A glutamate stood out among the mostly hydrophobic strand residues at this site on coenzyme PQQ synthesis protein D (PqqD) from Beggiatoa, the target of a nanobody design. All structures and binding outcomes here were computed, and none had experimental support.

Target sequence: MTYPNYPKQIAVLSQQIDQEVVLHDPRTGKVYMLNPTASLIWSLCDGAHSTMDIVDTLQAQFRQTPDSLLITVEKTIAELTEYGLIQSAI

Starting nanobody: QVQLQESGGGLVQAGGSLRLSCAASEHFSSIDALGWFRQAPGKEREFVAAIGSGGTLTYYADSVKGRFTISRDNAKRTQYLQMSSLKPEDTAVYYCAAARGIKVLTEPEDYDYWGQGTQVTVSS

Modelled complex:
Amino acid sequence: MTYPNYPKQIAVLSQQIDQEVVLHDPRTGKVYMLNPTASLIWSLCDGAHSTMDIVDTLQAQFRQTPDSLLITVEKTIAELTEYGLIQSAI
Amino acid sequence: QVQLQESGGGLVQAGGSLRLSCAASEHFSSIDALGWFRQAPGKEREFVAAIGSGGTLTYYADSVKGRFTISRDNAKRTQYLQMSSLKPEDTAVYYCAAARGIKVLTEPEDYDYWGQGTQVTVSS
Repeated sequence: MTYPNYPKQIAVLSQQIDQEVVLHDPRTGKVYMLNPTASLIWSLCDGAHSTMDIVDTLQAQFRQTPDSLLITVEKTIAELTEYGLIQSAI
Repeated sequence: QVQLQESGGGLVQAGGSLRLSCAASEHFSSIDALGWFRQAPGKEREFVAAIGSGGTLTYYADSVKGRFTISRDNAKRTQYLQMSSLKPEDTAVYYCAAARGIKVLTEPEDYDYWGQGTQVTVSS
């Protein structure tokens, strides 16, 4: 799996209820549900955060070890990229 | 291992109501989405409704919006599909499904666990 160094979300229609998010991809018509952790990671995929910046930002809010959180963040970004929800790198 | 079992199917007249239940063998805590699909004879399995782990985020196929309501009761390890204003075109085998992780809600291949199905027949 590959993903950009500074992941940036594509333009989507989103609806957040509590800590979950539904994303509507207007290009494909597909609808995705993100659990609370994935929703937070998604919100930081703004093209200005590296994977490590995302880990550092979330580390203060999570009780996971740094290594466990990194695995979670990398896996989540890779899944989002595989679904085409992250912009291609330049 | 999550095992799912549907119940509540049957014969109902057009305009009627029916509630489907789906019981799980394990707690829903590891499940990120619960859904219902249906399959009419000779057709592909199609998405009906889904509900998130929190029990409040819901999504419906356009064909059932305003008529069907999905809900879940985590204490009973059960989800429900309340169907009202039923039409003959709602006739199908209804399947409940469960998914982990980020998933395309409307794609059956994205769901990890499936029930055996329950028949709903709506007479005109």

In the starting model, CDR2 met that glutamate, Glu20, and its neighbours, while CDR3 ran along target residues Lys30 to Leu34 and reached the helix bearing Tyr83. Every substitution was made in the nanobody, on the best design so far (the parent sequence). Numbering ran sequentially along each chain, following no antibody scheme.

Introduced together, Gly52 to Ser, Val104 to Pro and Glu107 to Asp were a predicted improvement for binding, and were carried forward. In CDR2, Ser52 added a hydrogen bond to target Glu20. In CDR3, Pro104 kept valine's contacts with target Lys30, Tyr32 and Tyr83, and Asp107 formed a salt bridge with Lys30 where glutamate had lacked a steady partner. Any of the three could have contributed.

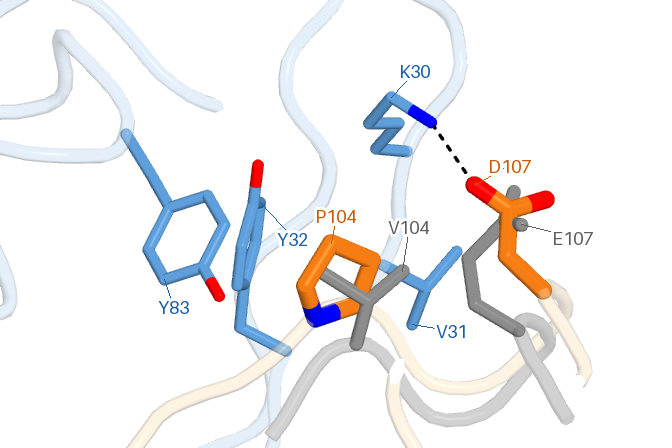
Val104 to Pro and Glu107 to Asp beside target Lys30, Tyr32 and Tyr83, with old side chains gray, new ones orange and target residues blue. Only one of the repeated predictions is pictured each time, with dashes for its possible hydrogen bonds; only those that persist from model to model count as bonds in the text.

The variant with Thr56 to Ser, Leu57 to Phe and Asp107 to Glu was expected to bind more weakly than the parent sequence. Ser56 lost threonine's hydrogen bonds to target Ile17 and Glu20, Phe57 gave up contact with Glu20 and Val21, and Glu107 dropped the salt bridge.

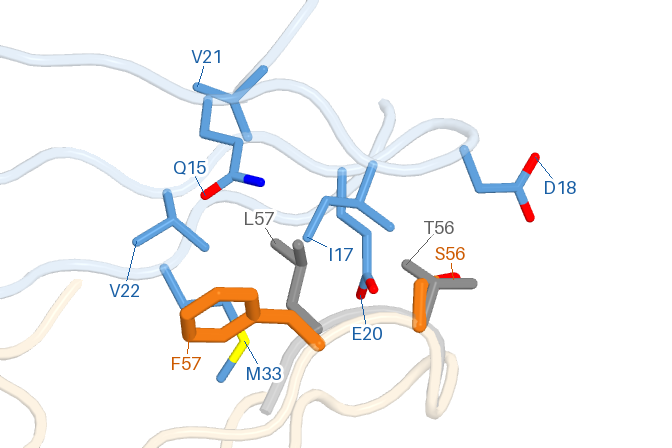
Leu57 to Phe and Thr56 to Ser near target Ile17, Glu20 and Val22.

Predicted binding with Leu57 to Ile and Asp110 to Ser improved, and both entered the parent sequence. Ile57 covered the same largely hydrophobic target patch as leucine: Ile17, Glu20, Val21, Val22 and Met33. In CDR3, Asp110 had only grazed target Tyr83, and serine made no lasting contact. Apart from Ser52 settling against target Met33, the contacts offered little explanation.

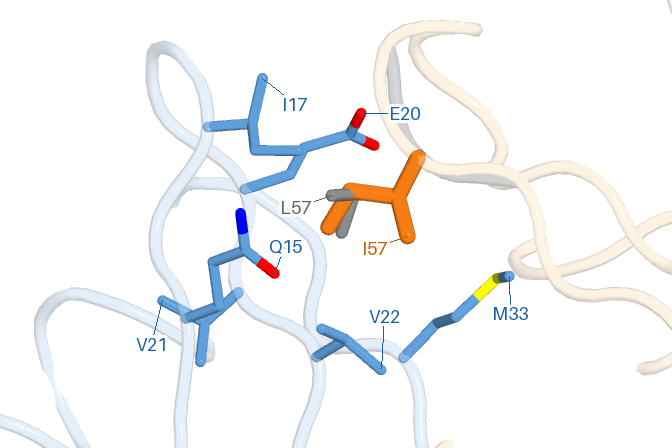
Leu57 to Ile among target Ile17, Val21, Val22 and Met33.

The computed outcome of Gly55 to Leu and Pro104 to Ala was a large loss of binding. Ala104 no longer reached target Tyr83, Leu55 added no packing, and neighbouring Thr56 lost two hydrogen bonds. Glycine allows backbone angles that other residues resist, so replacing it may have strained CDR2.

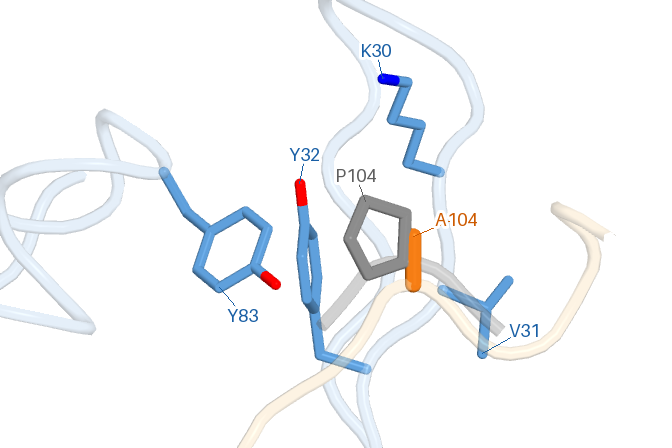
Pro104 to Ala beside target Lys30, Tyr32 and Tyr83.

With Ile57 to Leu and Leu105 to Val, the nanobody was predicted to associate about as readily as the parent sequence, which was retained. Leu57 covered the same patch. Val105 preserved the backbone hydrogen bond to target Val31 and the packing against Val31 and Met33, suggesting that both positions tolerated these similar aliphatic side chains.

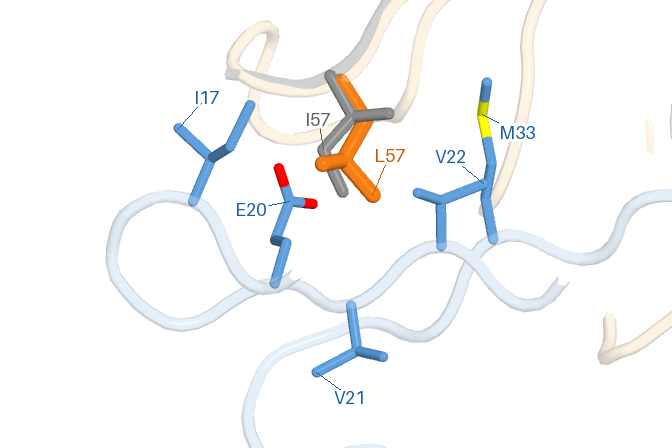
Ile57 to Leu among target Ile17, Val22 and Met33.

For Ala50 to Met, Lys103 to Phe and Asp107 to Trp, the prediction was much worse binding. Met50 stayed at the fringe of target Met33, while Phe103 gained packing and a backbone hydrogen bond there. Trp107 lay against target Lys30 but could not pair with its charge. That loss, with fewer contacts from Thr56 and Ile57, may have outweighed the gains.

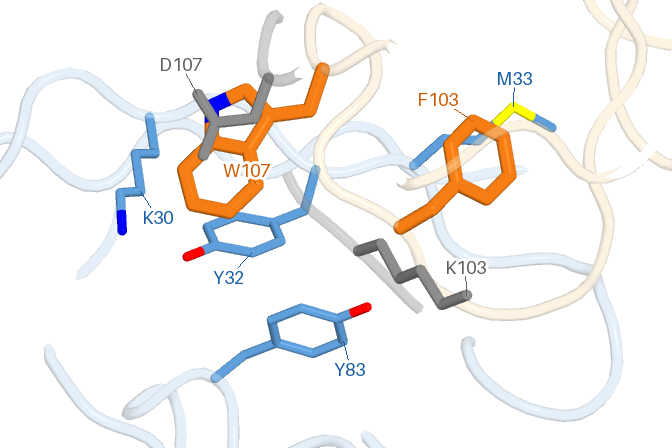
Lys103 to Phe and Asp107 to Trp near target Lys30, Tyr32 and Met33.

Ser52 to Tyr, Gly54 to Arg and Ile57 to Leu together were a severe setback for predicted binding. Ser52 and the Gly54 backbone had both hydrogen-bonded to target Glu20, but the variant could not be placed reliably, leaving its contacts unknown. Leucine had already been tolerated at 57, so the two bulky newcomers were the likelier cause.

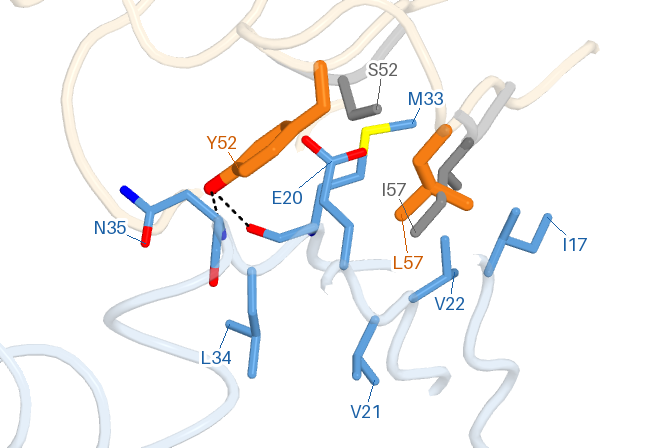
Ile57 to Leu and Ser52 to Tyr with target Glu20, Val22 and Met33.

The variant combining Gly101 to Ala with Leu105 to Tyr was expected to bind far more weakly. Position 101 remained marginal to target Glu79. Tyr105 kept its backbone hydrogen bond but shifted its packing from target Val31 to Tyr32, and binder Tyr59 left target His24. The ring may have fitted poorly in leucine's place.

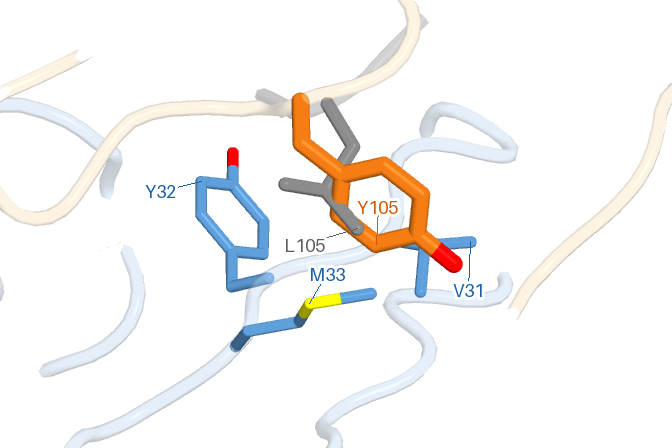
Leu105 to Tyr beside target Val31, Tyr32 and Met33.

Modelled binding with Thr56 to Ser and Pro104 to Val worsened sharply. Ser56 kept just one hydrogen bond, to target Glu20. Val104 touched the same residues as proline, yet the Asp107 salt bridge disappeared. Threonine's methyl group and proline's ring both restrict motion, and may have helped hold their loops in position.

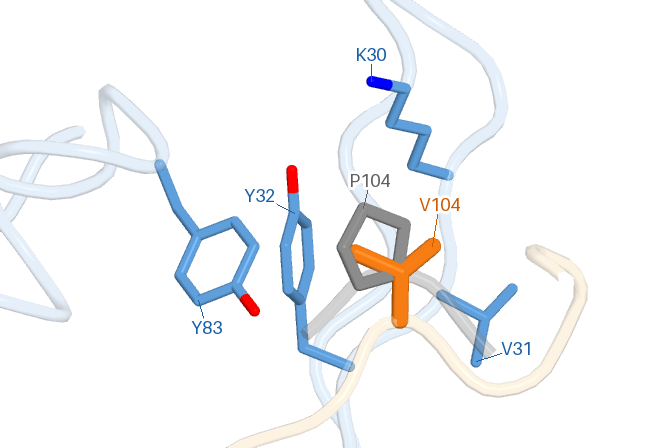
Pro104 to Val beside target Lys30, Tyr32 and Tyr83.

The predicted result of Gly54 to Asp and Ile57 to Arg was a large loss of binding, with no dependable model of the complex. Plausibly, aspartate was repelled by target Glu20, which the glycine backbone had bonded to, while arginine brought charge onto the hydrophobic patch that isoleucine had covered.

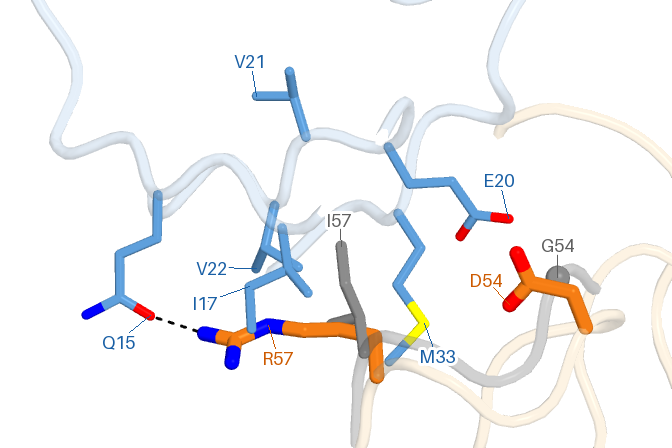
Ile57 to Arg and Gly54 to Asp with target Ile17, Glu20 and Val22.

Carrying Ala33 to Ile and Ser53 to Gly, the nanobody was predicted to associate more readily, and became the parent sequence. Ile33 in CDR1, like alanine, only brushed target Met33, and Gly53 gave up serine's hydrogen bond to target Glu20. The contacts did not explain the gain.

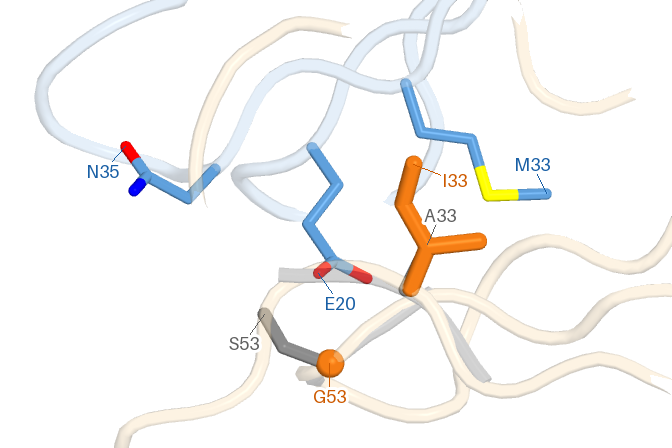
Ser53 to Gly and Ala33 to Ile near target Glu20, Met33 and Asn35.

For Ile102 to Phe and Leu105 to Gly, the forecast was much worse binding. Phe102 kept isoleucine's contacts with target Tyr32, Leu34, Glu79 and Leu80, and added Tyr83. Gly105 retained the backbone hydrogen bond but had no side chain to cover target Val31 and Met33. That lost packing was a plausible cause, though the larger ring at 102 could also have mattered.

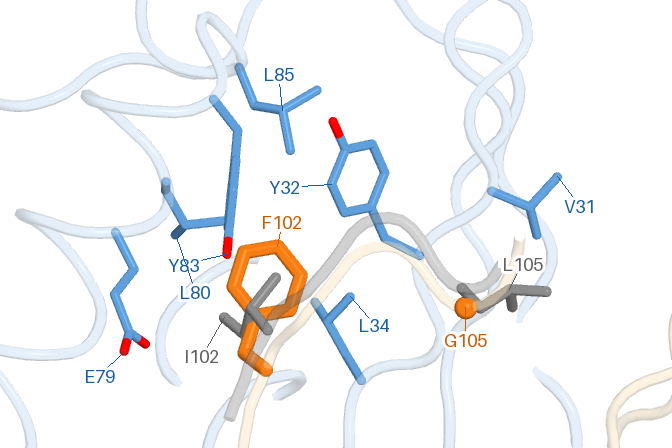
Ile102 to Phe and Leu105 to Gly with target Val31, Tyr32, Leu80 and Tyr83.

Introduced as a pair, Thr58 to Ile and Leu105 to Lys were a major setback for computed binding, and no trustworthy placement emerged. Thr58 had made little contact, whereas Leu105 had rested on target Val31 and Met33, a nonpolar surface probably ill suited to lysine's charge.

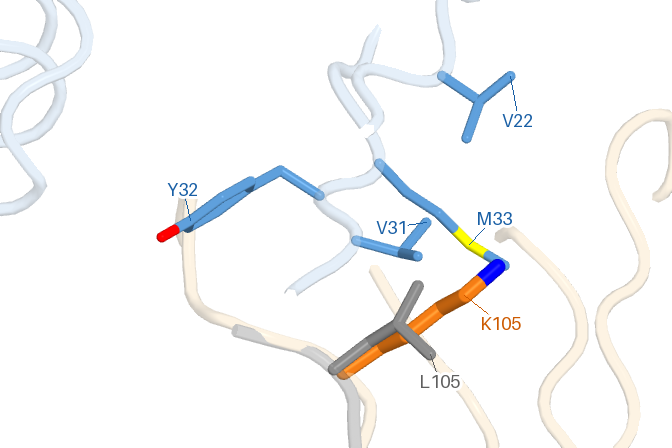
Leu105 to Lys with target Val22, Val31 and Met33.

The Ser52 to Asn and Asp107 to Glu variant was expected to bind more weakly than the parent sequence. Asn52 still hydrogen-bonded to target Glu20, and this time Glu107 kept the salt bridge. However, Gly54 lost its bond to target Glu20 and Thr56 lost its hold on target Ile17, suggesting that the larger asparagine nudged CDR2 aside.

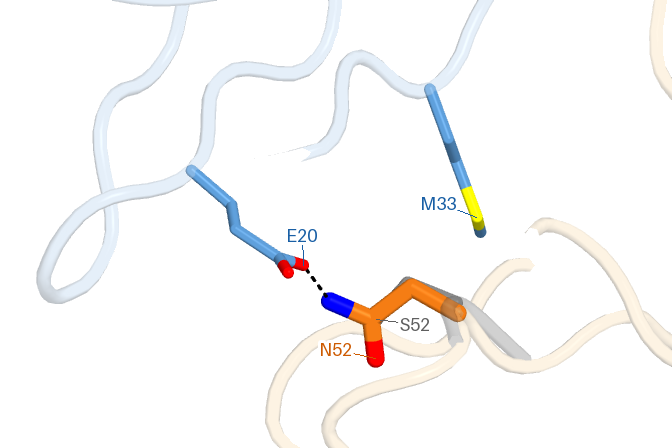
Ser52 to Asn beside target Glu20 and Met33.

Predicted binding with Gly55 to Arg and Pro104 to Val worsened greatly. Arg55 formed no salt bridge with nearby target Glu20, and Thr56 lost its backbone bond to that residue. Val104 again matched proline's contacts while the Asp107 salt bridge vanished, consistent with proline shaping CDR3, although that substitution was never isolated.

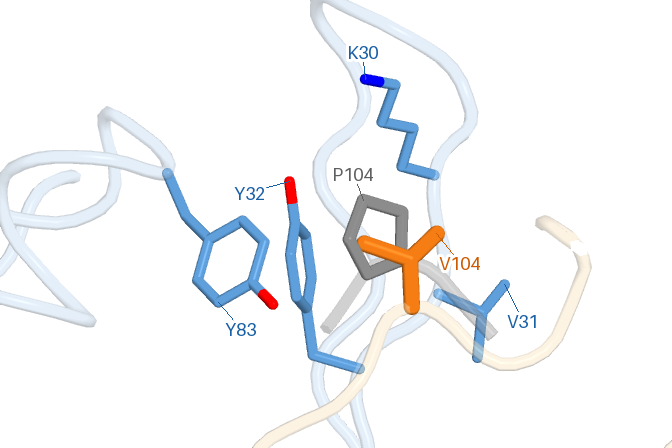
Pro104 to Val near target Lys30, Val31, Tyr32 and Tyr83.

The modelled outcome of Ile57 to Val and Ile102 to Leu was a large loss of binding. The shorter Val57 no longer reached target Glu20 or Val21, and Gly54 and Thr56 each lost a hydrogen bond. Leu102 kept isoleucine's partners and added target Tyr83, so the visible losses lay in CDR2, though either substitution could have been responsible.

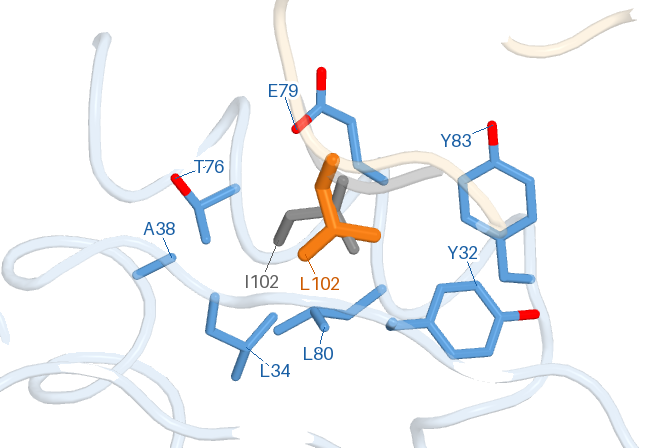
Ile102 to Leu among target Tyr32, Leu34, Leu80 and Tyr83.

The best design overall was predicted to bind far better than the start, with a confidently modelled interface. It carried Ala33 to Ile, Gly52 to Ser, Ser53 to Gly, Leu57 to Ile, Val104 to Pro, Glu107 to Asp and Asp110 to Ser.

Final nanobody: QVQLQESGGGLVQAGGSLRLSCAASEHFSSIDILGWFRQAPGKEREFVAAISGGGTITYYADSVKGRFTISRDNAKRTQYLQMSSLKPEDTAVYYCAAARGIKPLTDPESYDYWGQGTQVTVSS

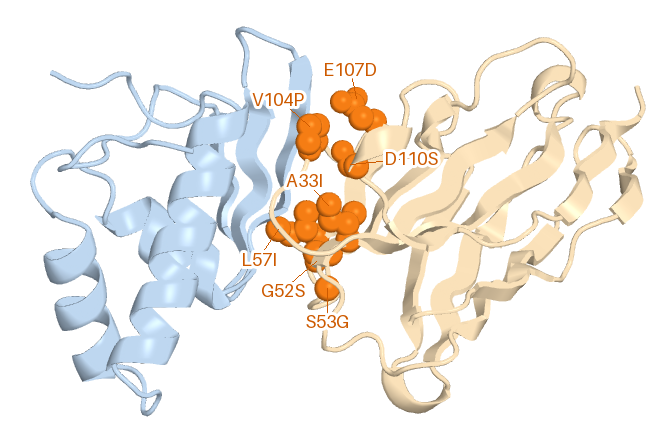
The final complex, with the target pale blue, the nanobody pale orange and side chains that differ from the start as orange spheres.

Since substitutions always came in groups, preferences at single positions remained inferences. Around target Glu20, the predictions favored a compact, hydrogen-bonding CDR2, with Ser52, Thr56 and glycines at 53 to 55. They favored isoleucine or leucine at 57 for the adjoining hydrophobic patch. Binder Asp32 and Tyr59, never varied, engaged target Asn35 and the His24/Val31 pair respectively.

In CDR3, the predictions favored Ile102 between the target's strand and helix, Pro104 against target Tyr32 and Tyr83, leucine or valine at 105 over target Val31 and Met33, and Asp107 paired with target Lys30. They disfavored variants that enlarged positions 52, 54 or 55, trimmed Thr56, replaced Pro104, or put charge, an aromatic ring or too small a side chain at 57 or 105.